Nanobody substitutions against a PadR family transcriptional regulator

The target was a bacterial PadR family transcriptional regulator.

Target sequence: MAAVESDRLYGTLNLLVLQTLEQGRRHGLAILREIEAAATSLKIEEGALYPALHRLERDGCLEGEWGLSESRRRAKFYRLTDRGRQRLRGEVESWVDHTRAVAAVLGLELELAAGVSA

Starting nanobody, numbered sequentially along the chain: QVQLVESGGGMVQPGGSLRLSCAASGFTFSSFNPSWVRRAPGKGPEWVSTIIRIDGSISYADSVKGRFTISRDNAKNTLYLQMNSLKPEDTALYYCTADNSPYDFPDDDGEEYWGQGTQVTVSS

Nothing was measured at the bench: every structure was predicted, and every outcome was judged from those predictions.

1. The first mutant combined Asn33Ile in the binder's CDR1 with Ile52Trp in CDR2. Asn33 had rested against target Arg74, and Ile52 against target Trp66. The pair was predicted to weaken binding greatly. No reliable complex emerged, so the cost of losing a polar group could not be separated from that of adding bulk.

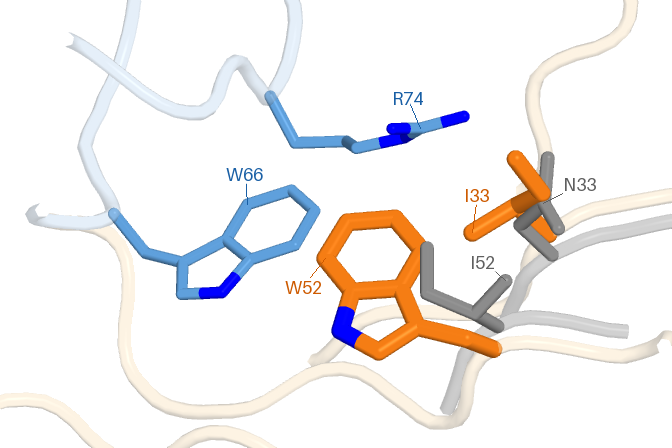
Ile52Trp and Asn33Ile are overlaid on the earlier pose near target Trp66 and Arg74, with old side chains gray, new ones orange and target residues blue. Only one of the repeated predictions is pictured each time, with dashes for its possible hydrogen bonds; the text goes by what most predictions agree on, which may be fewer bonds.

2. Asn33Glu was paired with Asp104Asn in CDR3. Asn33 had touched target Arg74, while Asp104 had lain against target Tyr50, Trp66 and Lys76, hydrogen-bonding to His54 and Tyr78 and, through its backbone, to Arg74 and Lys76. This mutant ranked far worse than the incumbent, still the starting design. Its placement was uncertain. Asparagine keeps aspartate's shape, so the lost charge may have mattered, though Glu33 could also have been responsible.

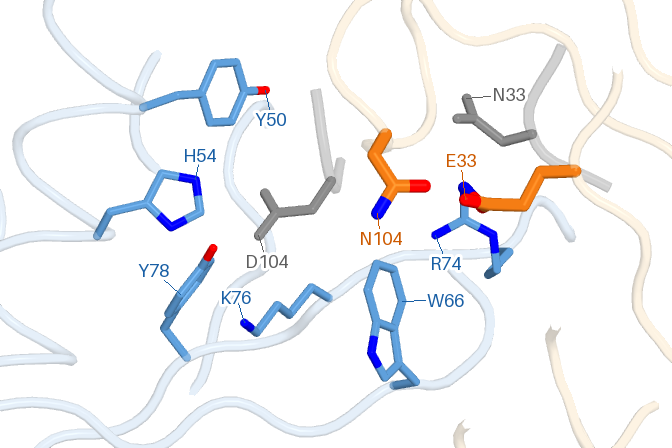
Asp104Asn and Asn33Glu are shown with target Tyr50, His54, Trp66, Arg74, Lys76 and Tyr78.

3. Ile52Val shortened the side chain lying on target Trp66, and Ser101Leu enlarged a CDR3 residue that only grazed target Arg74. The result was expected to be a weaker binder. It could not be placed with confidence, leaving the cause open.

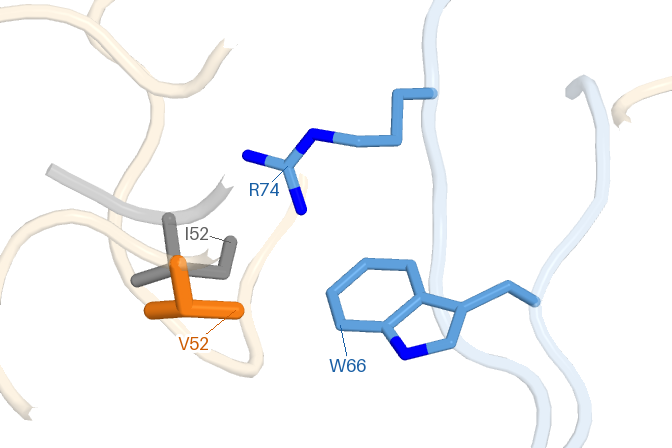
Ile52Val is shown beside target Trp66 and Arg74.

4. Asp104Lys alone reversed the charge of the residue hydrogen-bonded to target His54 and Tyr78. It was predicted to be very harmful. There were no dependable contacts to inspect, but a long cation probably could not replace a short hydrogen-bond acceptor, especially beside target Lys76.

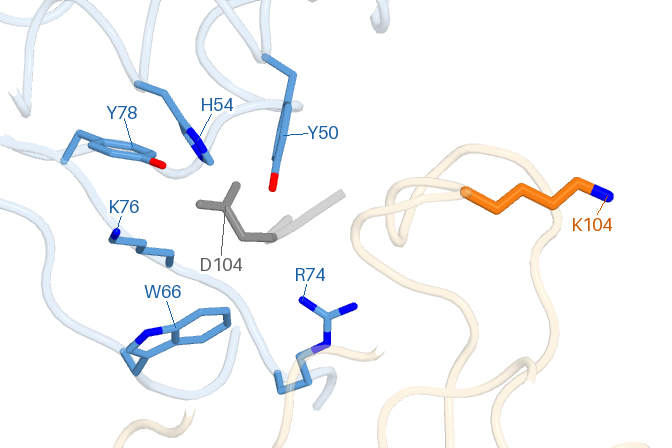
Asp104Lys is overlaid on the earlier pose among target Tyr50, His54, Trp66, Arg74, Lys76 and Tyr78.

5. Asp104Pro removed the same carboxylate, and Phe105Gly removed the neighbouring ring from target Gly28, Leu29 and Glu46. The mutant ranked worse. No convincing binding mode was found; besides giving up those side chains, proline and glycine may have reshaped CDR3.

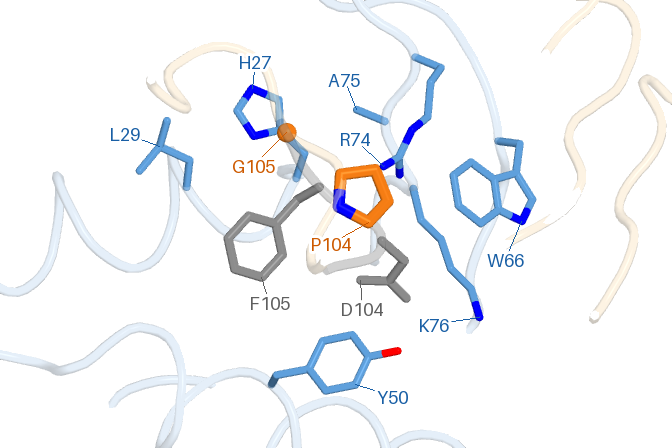
Asp104Pro and Phe105Gly are overlaid on the earlier pose near target Leu29, Tyr50, Trp66 and Lys76.

6. Ile52Pro changed the contact with target Trp66, while Glu112Met replaced a CDR3 residue salt-bridged to target Arg73. Together they were predicted to be harmless but no help, and the incumbent stayed. Pro52 had no lasting contact, Met112 lay along target Arg72 and Arg73, and binder Phe105 and Trp114 reached target Tyr50 and Arg72, respectively. The new packing may have offset the losses.

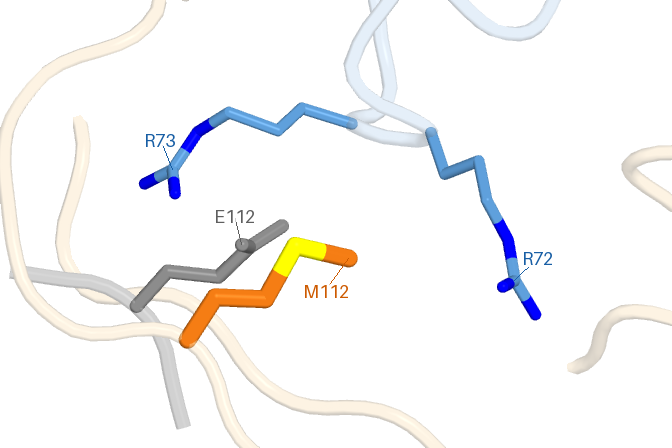
Glu112Met is shown with target Arg72 and Arg73.

7. Asp99Leu and Asp107Ala neutralised two CDR3 acids. Asp99 had formed a salt bridge with target Arg74, and the backbone of Asp107 a hydrogen bond with target Arg73. Predicted binding weakened sharply, and the complex was poorly defined. Losing the salt bridge was a plausible cause, since alanine can still make backbone bonds, but neither substitution was tested alone.

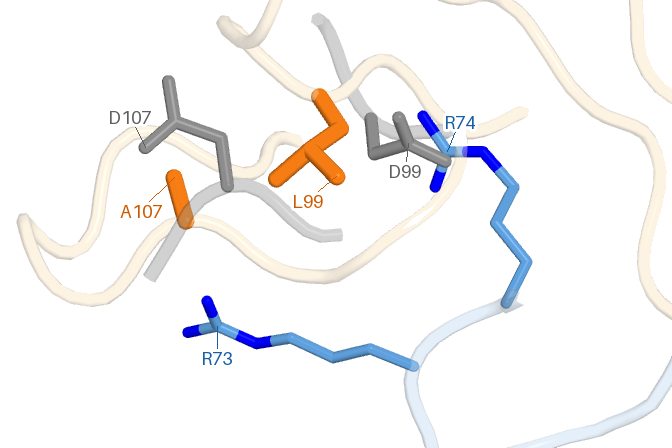
Asp99Leu and Asp107Ala are shown with target Arg73 and Arg74.

8. Asp108Glu lengthened the CDR3 acid paired with target Arg33, and Glu112His replaced the one paired with target Arg73. This mutant ranked better and became the incumbent. Glu108 lay against target Leu29 and Arg33, His112 stayed on target Arg73, and binder Trp114 met target Arg72. Neither salt bridge appeared in this model, so added packing may have supplied the gain, with each substitution's share unknown.

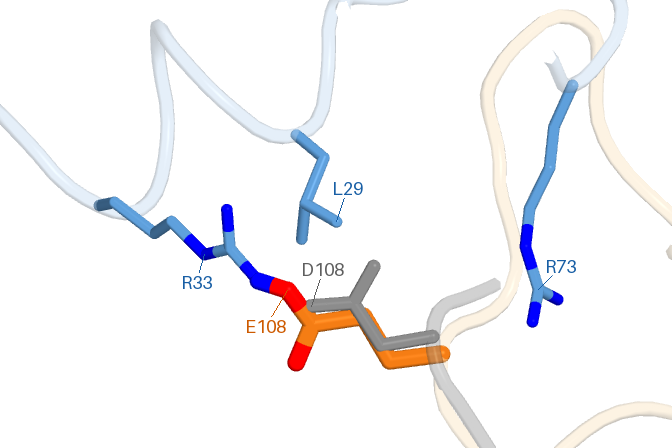
Asp108Glu is shown with target Leu29, Arg33 and Arg73.

9. Asp104Gly deleted the side chain bonded to target His54 and Tyr78, and Phe105Ile replaced the ring on target Gly28, Leu29 and Glu46. A much weaker binder was expected. Gly104 made only a backbone hydrogen bond to target Arg74, and Ile105 traded target Glu46 for Tyr50. Binder Asn33, Tyr103 and Pro106 also lost contacts with target Arg73 or Arg74, suggesting that the disturbance spread, although binder Trp47 gained one.

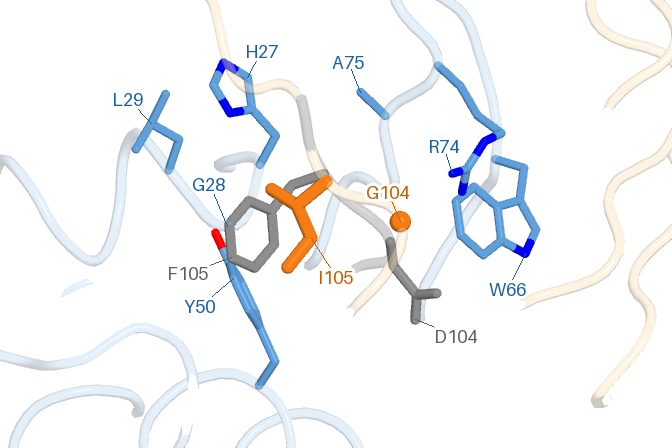
Phe105Ile and Asp104Gly are shown with target Gly28, Leu29, Tyr50, Trp66 and Arg74.

10. Asp99Tyr put a neutral ring in place of the acid salt-bridged to target Arg74. On its own it ranked far worse than the incumbent. The model gave no trustworthy placement. Taken with the leucine mutant, this suggested that position 99 needed its charge, its small size or both.

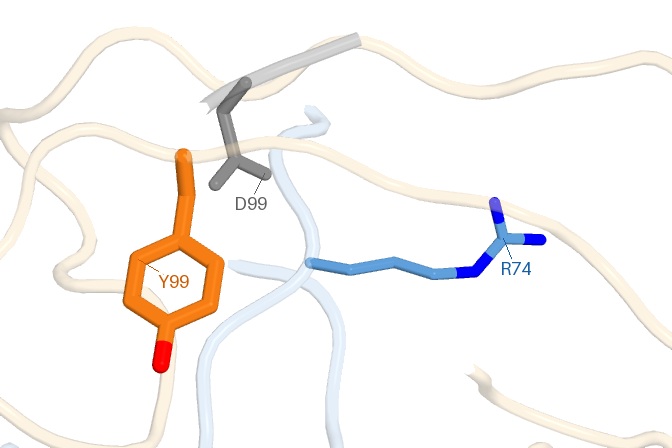
Asp99Tyr is shown beside target Arg74.

11. Phe105Tyr added a hydroxyl to the ring on target Gly28, Leu29 and Glu46, and His112Glu restored the original residue against target Arg73. The combination was predicted to weaken binding. Tyr105 gained contact with target His27 and a hydrogen bond to Glu46, Glu112 touched Arg73 without a salt bridge, and binder Trp114 left target Arg72. These contacts did not clearly explain the decline.

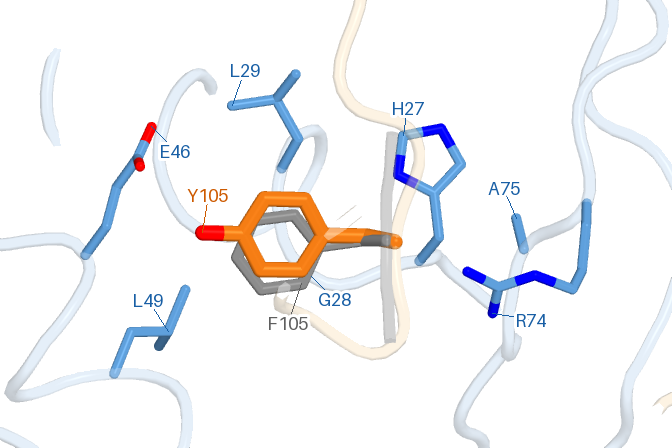
Phe105Tyr is shown with target His27, Gly28, Leu29, Glu46 and Leu49.

12. Phe105Trp alone enlarged the ring on target Gly28, Leu29 and Glu46. It was predicted to strengthen binding and was carried forward. Trp105 kept those partners, added target His27, Leu49, Tyr50 and Leu53, and hydrogen-bonded to Glu46, while binder Pro106 lost touch with His27. The indole probably filled the space between the target's helices more completely than a phenyl ring could.

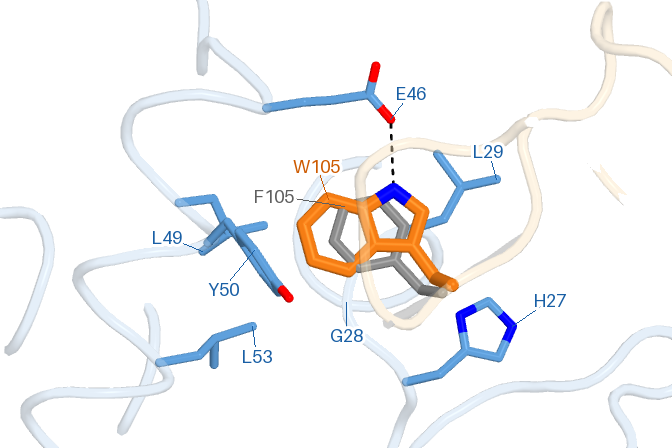
Phe105Trp is shown with target His27, Gly28, Leu29, Glu46, Leu49, Tyr50 and Leu53.

13. Asp104Ser shortened the residue set among target Tyr50, Trp66, Lys76 and Tyr78. Glu108Arg reversed a charge that, in the incumbent, formed a salt bridge with target Arg33. The mutant ranked worse. Ser104 kept the hydrogen bonds to Lys76 and Tyr78 but no longer reached Tyr50, and Arg108 found no stable partner. Thinner packing and repulsion from Arg33 may both have contributed.

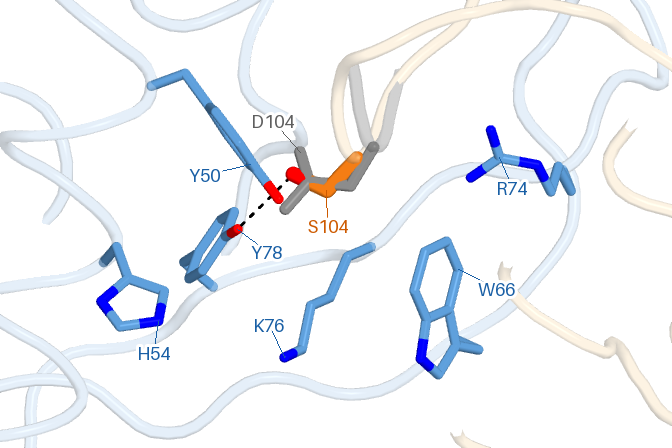
Asp104Ser is shown with target Tyr50, His54, Trp66, Arg74, Lys76 and Tyr78.

14. Arg53Leu changed a CDR2 residue with no consistent target contact. The ranking was essentially unchanged, and the substitution was not kept. Leu53 did not engage the target either, which probably explained the indifference.

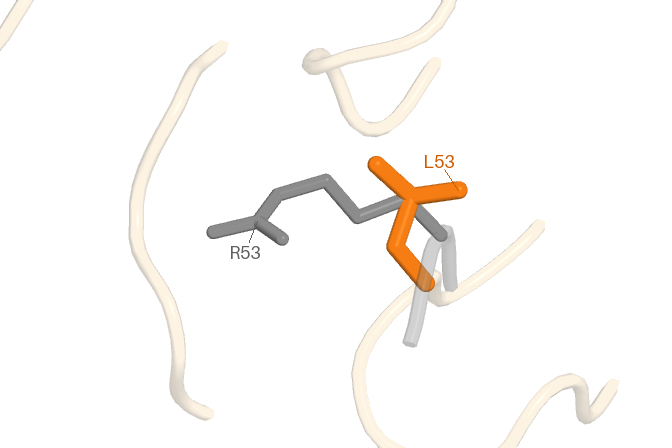
Arg53Leu is shown with no target residue near enough to draw.

15. Asp104Ile replaced the acid bonded to target Tyr78, and Trp105Leu replaced the indole that stretched from target His27 to Leu53. The pair was predicted to be severely harmful. Ile104 retained only target Tyr50 and Trp66, Leu105 lost target His27, Leu49 and Leu53, and neither made a hydrogen bond. Binder Tyr103 also slipped from target Glu46 and Gly47. Hydrophobicity alone apparently could not stand in for the pair's shape and polar groups.

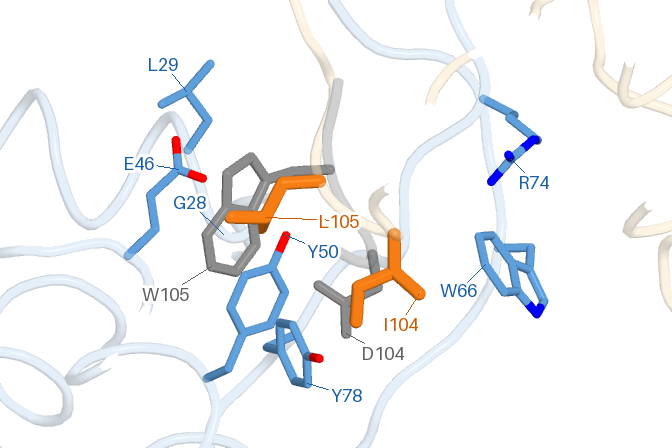
Trp105Leu and Asp104Ile are shown with target Leu29, Glu46, Tyr50, Trp66 and Tyr78.

16. Pro102Thr and Tyr103Leu altered adjacent CDR3 residues. Pro102 had just brushed target Tyr50, whereas Tyr103 had covered target Glu46, Gly47 and Tyr50 and bonded to Arg74 through its backbone. This was expected to be a weaker binder. Neither new residue held a contact, and binder Asp104 lost its hydrogen bond to target Tyr78. The missing ring, a looser loop or both may have been responsible.

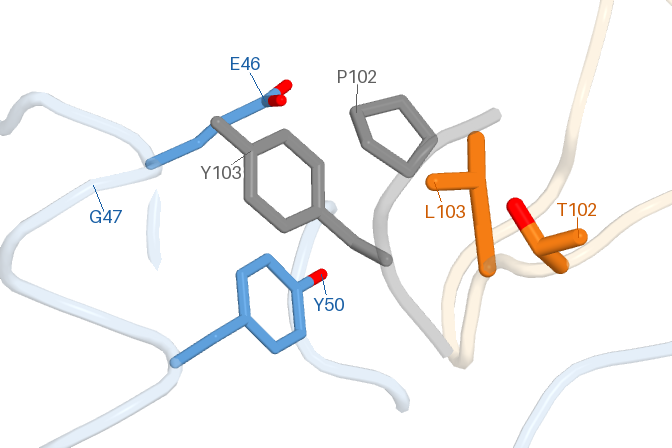
Tyr103Leu and Pro102Thr are shown with target Glu46, Gly47 and Tyr50.

17. Ser35Asp placed an acid in CDR1 where serine had scarcely reached target Arg74. It ranked about level with the incumbent, which was retained. Asp35 formed a salt bridge with Arg74, and binder Trp47 and Thr50 also engaged that arginine, but binder Tyr103 lost its backbone bond to it. With binder Asp99 already available to Arg74, a second acid may have had little to add.

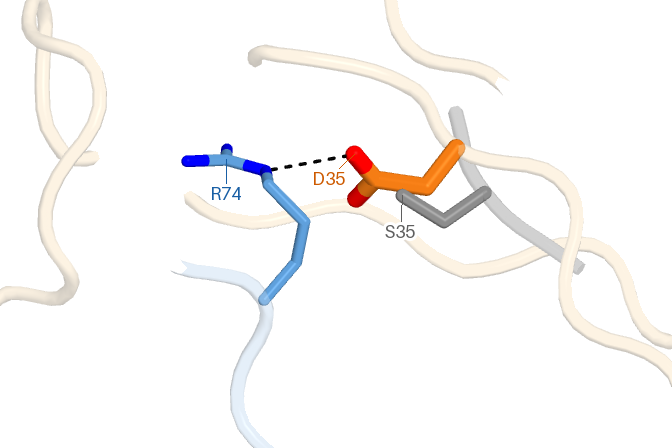
Ser35Asp is shown beside target Arg74.

18. Ile52Met put an unbranched side chain at the contact with target Trp66, and His112Glu again replaced the histidine on target Arg73. The pair was predicted to be helpful and was kept. Met52 touched both target Trp66 and Arg74, binder Asn33 left Arg74, and Glu112 regained its salt bridge. Methionine's reach may have helped, but the substitutions were not separated, and His112Glu had also appeared in a mutant that ranked worse.

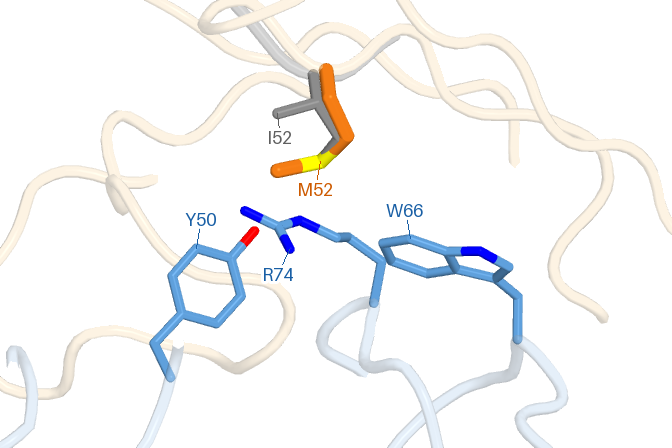
Ile52Met is shown with target Tyr50, Trp66 and Arg74.

That last mutant was the best design overall and ranked far better than the start, with a confidently predicted interface. It carried Ile52Met, Phe105Trp and Asp108Glu, position 112 having returned to glutamate.

Final sequence: QVQLVESGGGMVQPGGSLRLSCAASGFTFSSFNPSWVRRAPGKGPEWVSTIMRIDGSISYADSVKGRFTISRDNAKNTLYLQMNSLKPEDTALYYCTADNSPYDWPDEDGEEYWGQGTQVTVSS

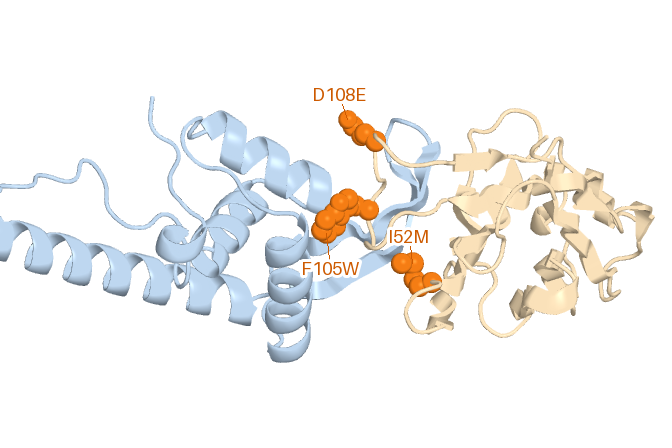
The whole final complex is shown with the target pale blue, the binder pale orange and the side chains that differ from the start as orange spheres.

Against this target, the predictions favored a CDR3 combining acids with aromatic rings. Binder position 105 did best with tryptophan, which reached target Leu49, Tyr50 and Leu53 and hydrogen-bonded to Glu46. Aspartate was preferred at 99, opposite target Arg74, and at 104, beside target Lys76 and Tyr78; every mutant that changed either ranked worse. On evidence from paired substitutions only, the predictions also favored tyrosine at 103, an acid at 108 facing target Arg33, and methionine at 52. Position 112 seemed more tolerant, with glutamate, histidine and methionine all lying against target Arg73. The binder's Val37, Pro45, Trp47 and Ser59 covered the target strand from Trp66 to Leu68 but were never varied.

The predictions argued against lysine at 104 and tyrosine at 99 and, less directly, against arginine at 108 or shrinking the rings at 103 and 105. An extra acid at 35 or a leucine at 53 brought no predicted benefit.